A glutamate sits near the end of a helix in the target, an endoribonuclease from Actinomycetes, its charged side chain close to a run of small and aliphatic residues. A neighbouring helical stretch adds a valine, a histidine and two arginines. The binder is a nanobody, and residues are numbered sequentially along each chain, not by an antibody scheme. Every structure and outcome here is computed, and nothing has been measured.

Target sequence: MTNLAPASPAEARHPYSPVRSTEAGLVYISGQLGIVDGKVVDGGIVHETRQALANVRSKLASAGLELRHLVKITVYLASMDDRNAMDAIYQETLPEPLPARTCIAVAELPYKARVEFDAIAARD

Starting nanobody: DVQLVESGGGVVQPGGSLRLSCVASGYTSDIAVTGWYRQAPGKEREKVAHIWDDGDAEYADSAKGRFTISRDESKNTVYLQMNSLRPEDTAAYYCRAINARNAKPYWGQGTLVTVSS

This is the structural model for those sequences.
Amino acid sequence: MTNLAPASPAEARHPYSPVRSTEAGLVYISGQLGIVDGKVVDGGIVHETRQALANVRSKLASAGLELRHLVKITVYLASMDDRNAMDAIYQETLPEPLPARTCIAVAELPYKARVEFDAIAARD
Amino acid sequence: DVQLVESGGGVVQPGGSLRLSCVASGYTSDIAVTGWYRQAPGKEREKVAHIWDDGDAEYADSAKGRFTISRDESKNTVYLQMNSLRPEDTAAYYCRAINARNAKPYWGQGTLVTVSS
């Protein structure tokens, strides 16, 4: 017997979990792009970073967490030329203490996005 | 480039109100977010509020419930309405804007707010 999927198309039929918790209190969040309704937001790296971090915040909220619970972020950029602009928004958005971070450039991101955040959080 | 000019500062009694204005000129279509920062004597500059080009606003805890940031696109102006002012709100207030494509910051000259009886 198959249970019906949740109503949200974004949560149904993905080959991955949007959020996964462990009993030890670690929370893994799938990569977040600057996407609304399946489309990358207009406005370049600044608006994409804002939206991608808002999407991280939304996934944290679904697990009862906030940005302050982040312990590790990996930043994927379409170009390292965007790092300083991404950082300006990143630093204004994230609270202290900042999570550990890796930041690299990649060949291509889904939807031709400019930035993606991969995040790990820990419960209090 | 973008130039920012603040106005509206002054002396006001505790509990009073002031409205600060930040007028932008130059290539203003590239501004993603405009905000207000303040610096009291002997203290570090701190964020007060900012508003995105879509109208979404965010506030520091010290400003929530008392201050309102707003934008008038037709005048290229961002306002900070400050109500219920307290002596600890005394500071130089600076407007800051960030370019959408590279996050280059622009700063105004500042306007002084003094809250005292």

## Round 1: A32Y

The edit A32Y puts an aromatic ring into CDR1. The starting design has no reliably modelled position on the target, so the alanine has no contacts to assign. The variant is predicted to bind better and becomes the best design so far. Y32 lies against target V46, H47, R50 and I89, and its ring probably helps by spanning both helices, which a methyl group cannot do.

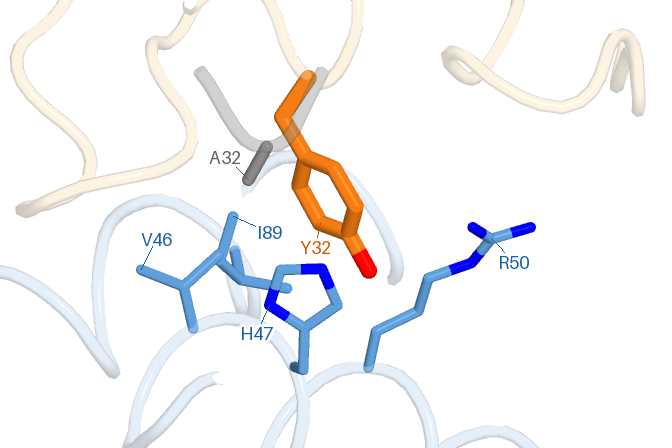
A32Y, with the old side chain in gray, the new one in orange, and target V46, H47, R50 and I89 in blue. Throughout, dashed lines are the polar contacts of just the one model drawn; the text counts only contacts that most of the models share.

## Round 2: I98M/A100P

Both edits fall in CDR3, where I98 rests on target A88 and E92, and A100 grazes target V46 and H47. The pair is expected to give a far weaker binder and is dropped. No dependable complex emerges. Methionine may fit less snugly, or proline may distort the loop, but the two effects cannot be separated.

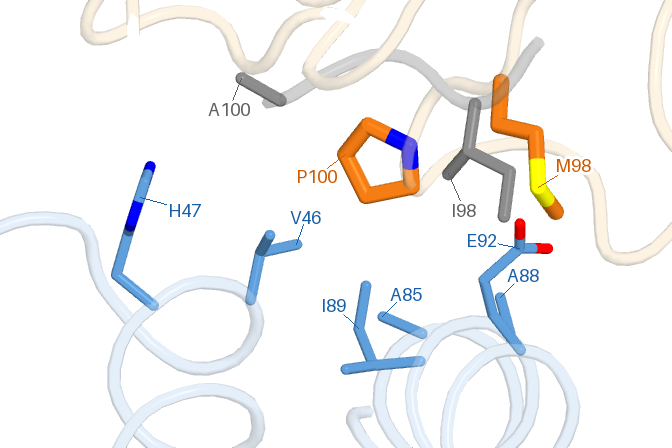
I98M/A100P near target V46, H47, A88 and E92.

## Round 3: E58I/A103K

E58I removes a CDR2 salt bridge to target R57, while A103K lengthens a CDR3 residue that sits against target A85. Predicted binding is much worse, and neither edit is kept. The nanobody can no longer be placed with confidence. A lysine may be awkward beside so small and nonpolar a partner, though the change at 58 could also contribute.

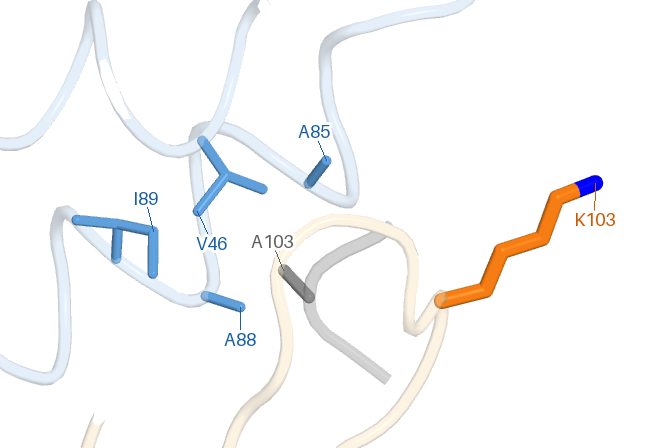
A103K beside target V46, A85, A88 and I89.

## Round 4: I98H

I98H alone replaces the isoleucine that meets target A88 and E92. By the score the variant is far inferior, so I98 stays. With no trustworthy pose to inspect, the likely explanation is that a flat, polar ring substitutes poorly for a branched hydrocarbon against an alanine and the carbon stem of a glutamate.

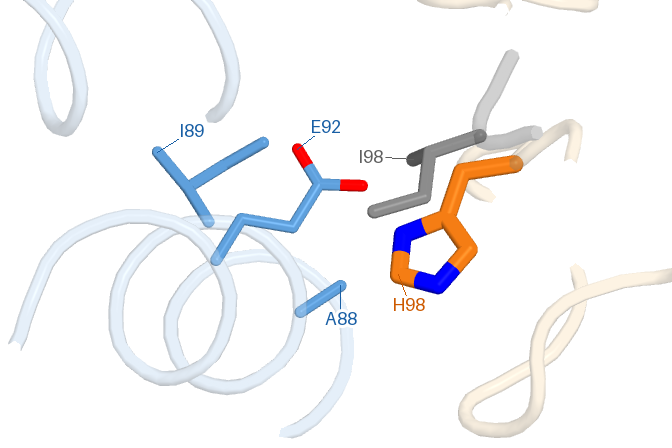
I98H with target A88, I89 and E92.

## Round 5: Y32R/V33L

Two CDR1 neighbours change: Y32, which touches target V46, H47, R50 and I89, and V33, which leans on target E92. The variant is predicted to bind far worse and is set aside. Its position on the target is uncertain. Arginine would trade aromatic packing for a positive charge near target R50, although the larger leucine may share the blame.

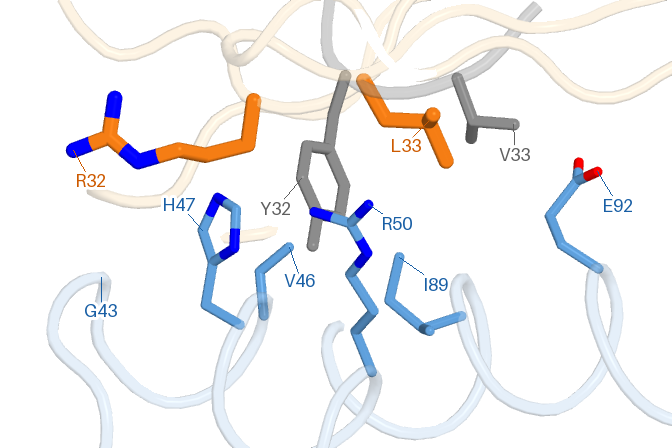
Y32R/V33L among target V46, H47, R50, I89 and E92.

## Round 6: W52E/R96F

W52 in CDR2 lies against target R50, and R96 in CDR3 forms a salt bridge with target E92. Making them glutamate and phenylalanine is expected to yield a much weaker binder, and both edits are discarded. The model settles on no clear pose. Losing the broad tryptophan surface is a plausible cause, but W52E is not tested alone.

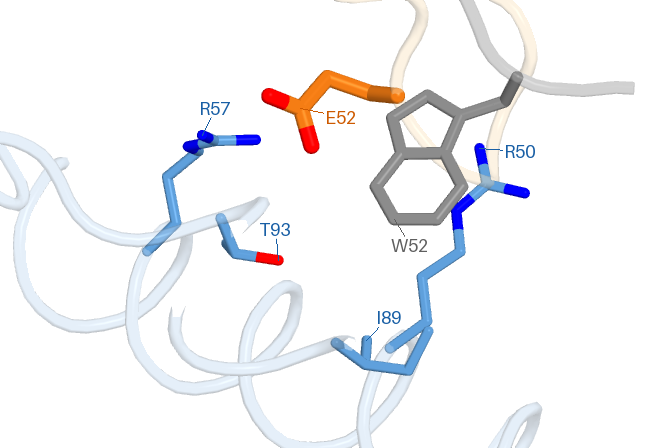
W52E near target R50, R57, I89 and T93.

## Round 7: A103I

A103I enlarges the alanine next to target A85 without adding charge. The result is far inferior by the score, and alanine is retained. No reliable interface is modelled, which suggests that there is too little room here for a branched side chain, even a nonpolar one.

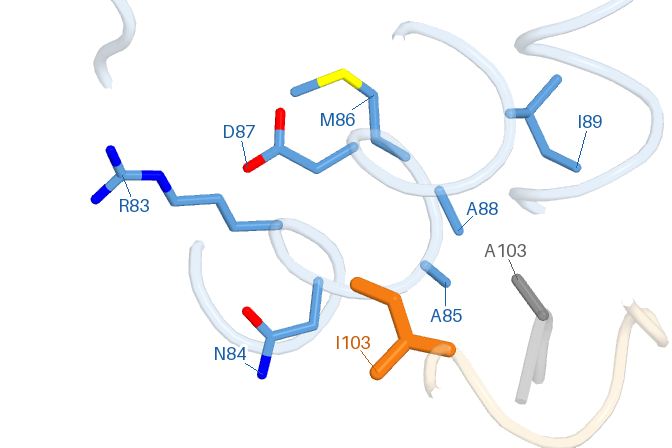
A103I beside the target stretch from R83 to I89.

## Round 8: I98P/N102I

In CDR3, I98P alters the contact with target A88 and E92, and N102I changes a residue with no lasting partner. The variant is predicted to bind much worse and goes no further. It lacks a convincing pose. Proline probably gives up the packing of isoleucine and constrains the backbone, while the part played by N102I is unknown.

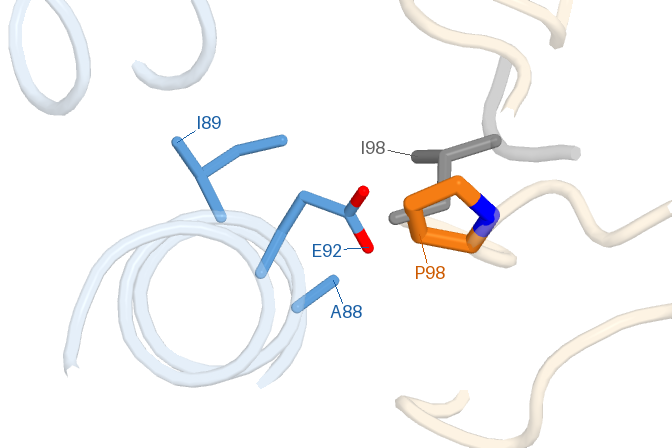
I98P with target A88, I89 and E92.

## Round 9: Y32W/G35L

Both edits add bulk to CDR1, where Y32 covers target V46, H47, R50 and I89, and G35 just reaches target E92. A far weaker binder is expected, so the best design so far stands. The complex becomes uncertain. Either the larger ring or the new leucine could crowd the interface.

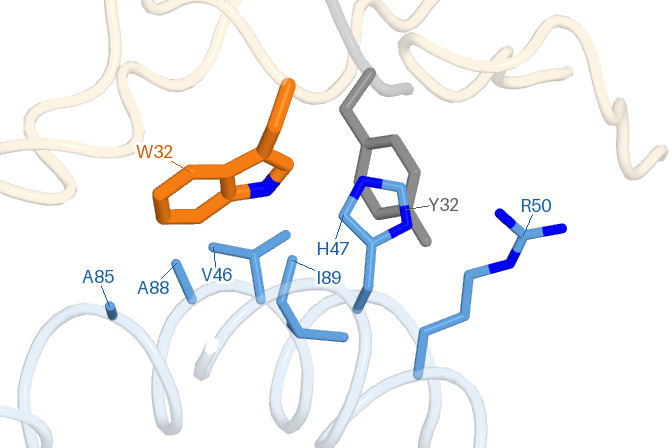
Y32W among target V46, H47, R50 and I89.

## Round 10: D56E/A100D

D56 in CDR2 forms a salt bridge with target R50, and A100 brushes target V46 and H47. With D56E/A100D the design is superior by the score, and both edits carry forward. E56 now pairs with target R57 as well as R50, and D100 rests on target H47. The extra methylene of glutamate plausibly brings both arginines within reach, though either edit could account for the gain.

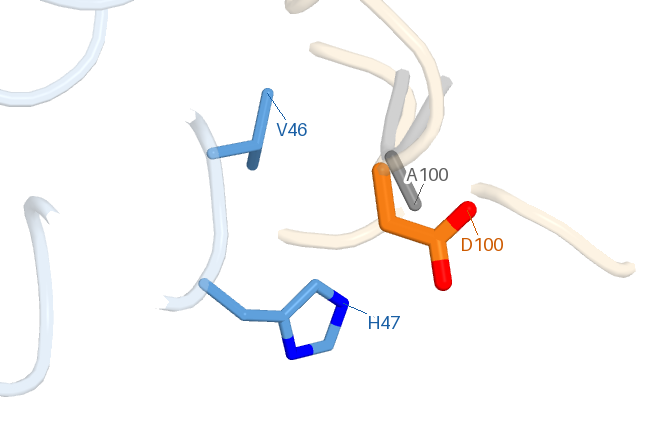
A100D beside target V46 and H47.

## Round 11: A103L

A103L replaces an alanine that now touches both target A85 and I89. Predicted binding is far worse, and the edit is rejected. Leucine, like isoleucine, leaves no dependable pose, strengthening the inference that this space is tight.

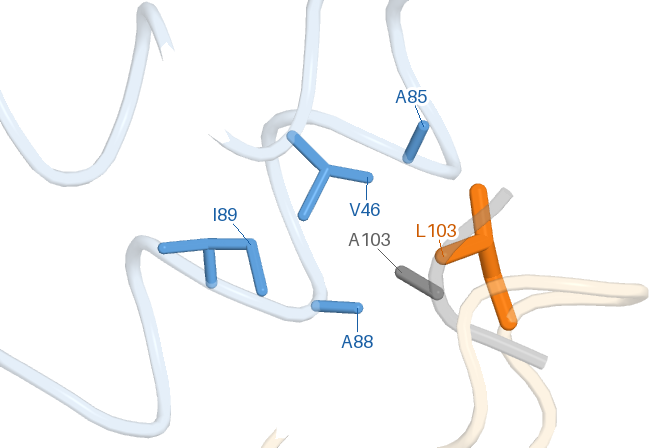
A103L with target V46, A85, A88 and I89.

## Round 12: Y32V

Y32V shrinks the residue lying across target V46, H47, R50 and I89. The variant is expected to be a much weaker binder, so tyrosine remains. As with the original alanine, the nanobody finds no assured position. A short hydrophobic side chain apparently cannot cover what the ring covers.

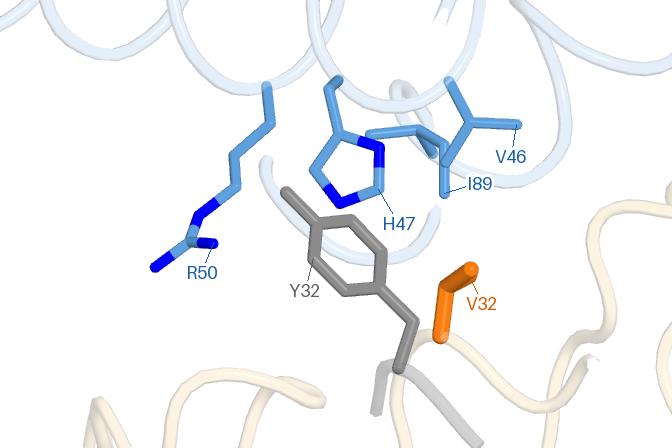
Y32V facing target V46, H47, R50 and I89.

## Round 13: H50D/A103G

The nanobody's H50, in CDR2, presses against target E92 and hydrogen bonds to both its backbone and side chain, while A103 meets target A85 and I89. H50D/A103G proves far inferior by the score and is dropped. No secure complex is predicted. Aspartate may repel E92, and glycine may both lose packing and loosen CDR3.

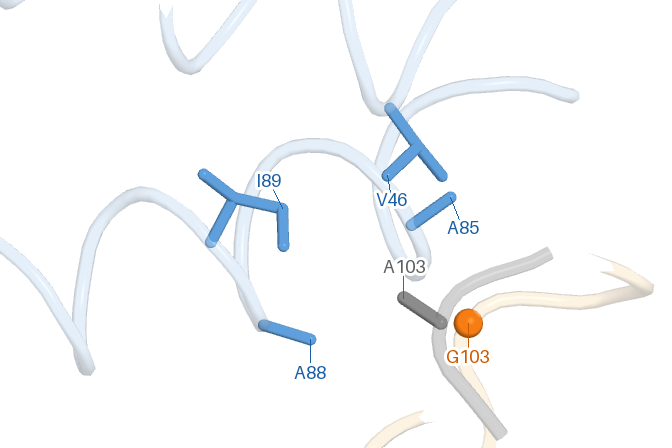
A103G near target V46, A85, A88 and I89.

## Round 14: N102Q

N102Q lengthens a CDR3 amide that by now lightly touches target V46 and A85. The variant is predicted to bind worse, and N102 stays. The nanobody keeps a pose, but Q102 makes no persistent contact. Such faint contacts do little to explain the decline.

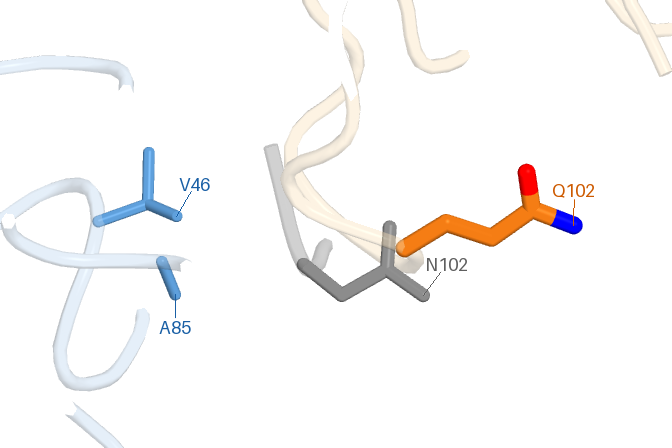
N102Q beside target V46 and A85.

## Round 15: E58M/R96H

E58M/R96H changes two residues that form salt bridges, E58 with target R57 and R96 with target E92. The result is expected to be a stronger binder and becomes the best design so far. M58 settles against target T93, H96 only skims E92, and the nanobody's V33 loses its contact with E92. Exposed salt bridges often contribute little after the cost of shedding water, so new packing may outweigh them, especially if E56 still serves target R57. Neither edit can be credited alone.

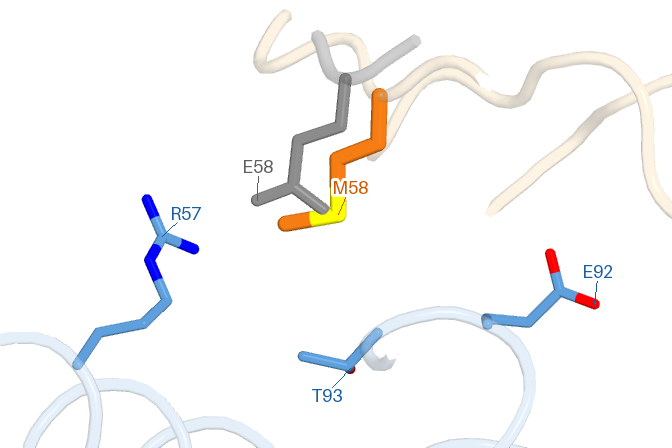
E58M with target R57, E92 and T93.

## Round 16: H50R

H50R replaces the nanobody histidine that lies against target E92 and hydrogen bonds to its backbone. Binding is predicted to be better, and the edit is adopted. Arginine keeps both interactions, and framework K47 gains a contact with target Q91. A positive charge near the glutamate may help, although no salt bridge appears.

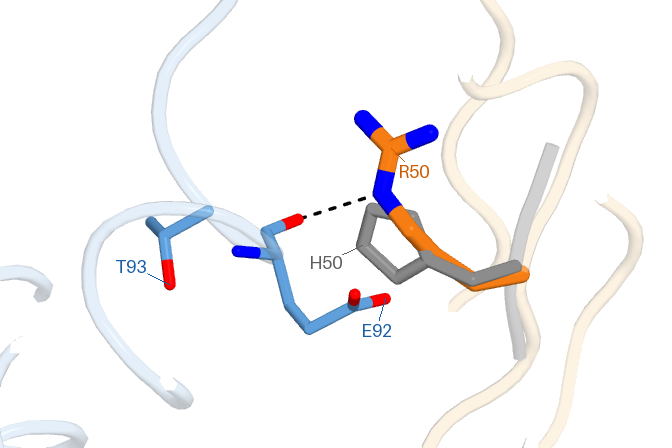
The nanobody edit H50R beside target E92 and T93.

## Round 17: R50E

R50E reverses the charge of that same nanobody residue, which touches target E92 and bonds to its backbone. The variant is far inferior by the score, so arginine is kept. No credible pose remains. Glutamate probably repels E92, and its charged side chain cannot donate a hydrogen bond to a backbone carbonyl.

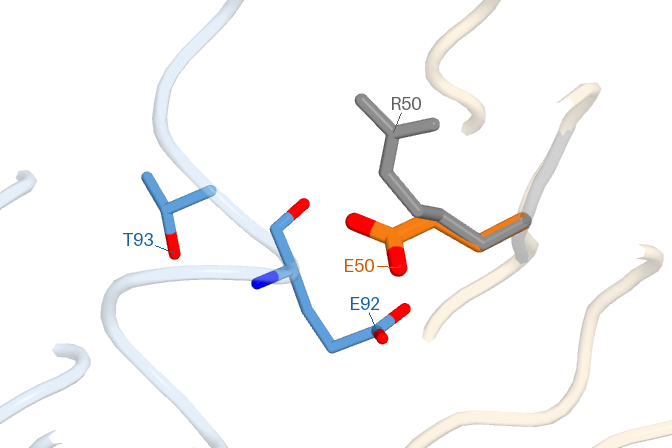
The nanobody edit R50E near target E92 and T93.

## Round 18: R50N/D100S

R50N shortens the nanobody's arginine at target E92, and D100S replaces an aspartate that both touches and hydrogen bonds to target H47. The pair is predicted to bind better and is kept. N50 hydrogen bonds to the backbone and side chain of E92, while S100 merely grazes target V46 and H47. The nanobody's K47 exchanges its packing against target Q91 for a hydrogen bond to the E92 backbone. Position 50 thus seems to need a hydrogen bond donor more than a positive charge, though the gain cannot be assigned to one edit.

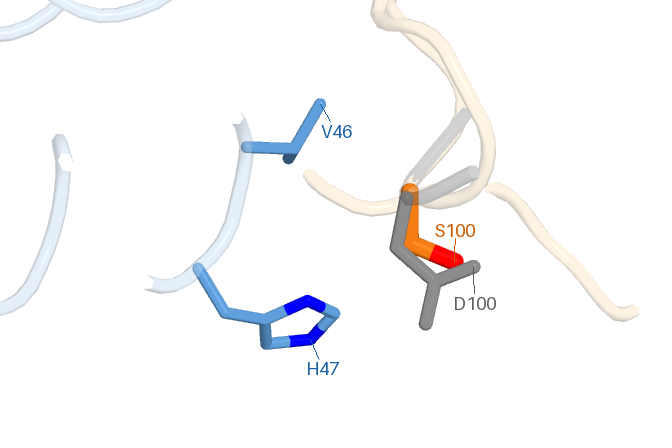
D100S beside target V46 and H47.

## The resulting design

The best design overall comes from round 18 and carries A32Y/H50N/D56E/E58M/R96H/A100S. It is predicted to bind far better than the starting nanobody, with a confidently modelled interface.

Final nanobody: DVQLVESGGGVVQPGGSLRLSCVASGYTSDIYVTGWYRQAPGKEREKVANIWDDGEAMYADSAKGRFTISRDESKNTVYLQMNSLRPEDTAAYYCHAINSRNAKPYWGQGTLVTVSS

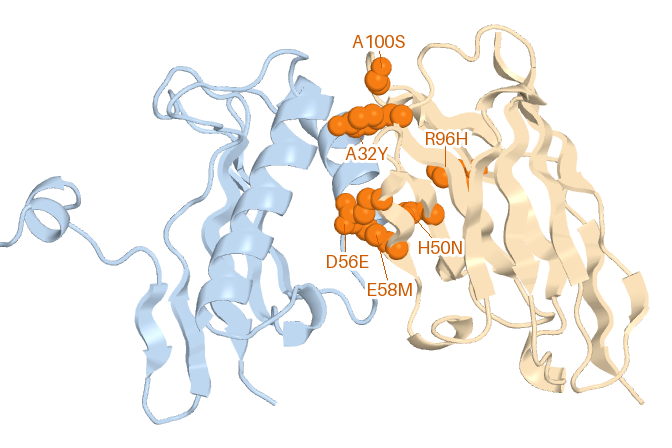
The whole final complex, with the target in pale blue, the nanobody in pale orange, and side chains that differ from the start as orange spheres.

## What this target wants

The predictions favor a binder that surrounds target E92 with hydrogen bond donors. N50 and framework Y37 engage its side chain, N50 also reaches its backbone, and K47 bonds to the backbone of target Q91, E92 and L94. Beside this polar centre they favor tyrosine at 32, across target V46, H47, R50 and I89, together with isoleucine at 98 against target A88 and E92 and a small alanine at 103 against target A85. The favored design also lays W52 on target R50, I89 and E92, and M58 on target T93. Its acidic groups face the arginines, with D54 meeting target R50 and E56 meeting target R50 and R57.

The predictions disfavor an acid at nanobody position 50, a small residue at 32, bulk at 103, histidine at 98 and, less severely, glutamine at 102. Other replacements at 32, 52, 98 and 103 fare badly only in paired edits, so those warnings are less certain. Salt bridges from 58 and 96 appear dispensable, and close fit with well-placed donors seems to matter more than adding charge pairs.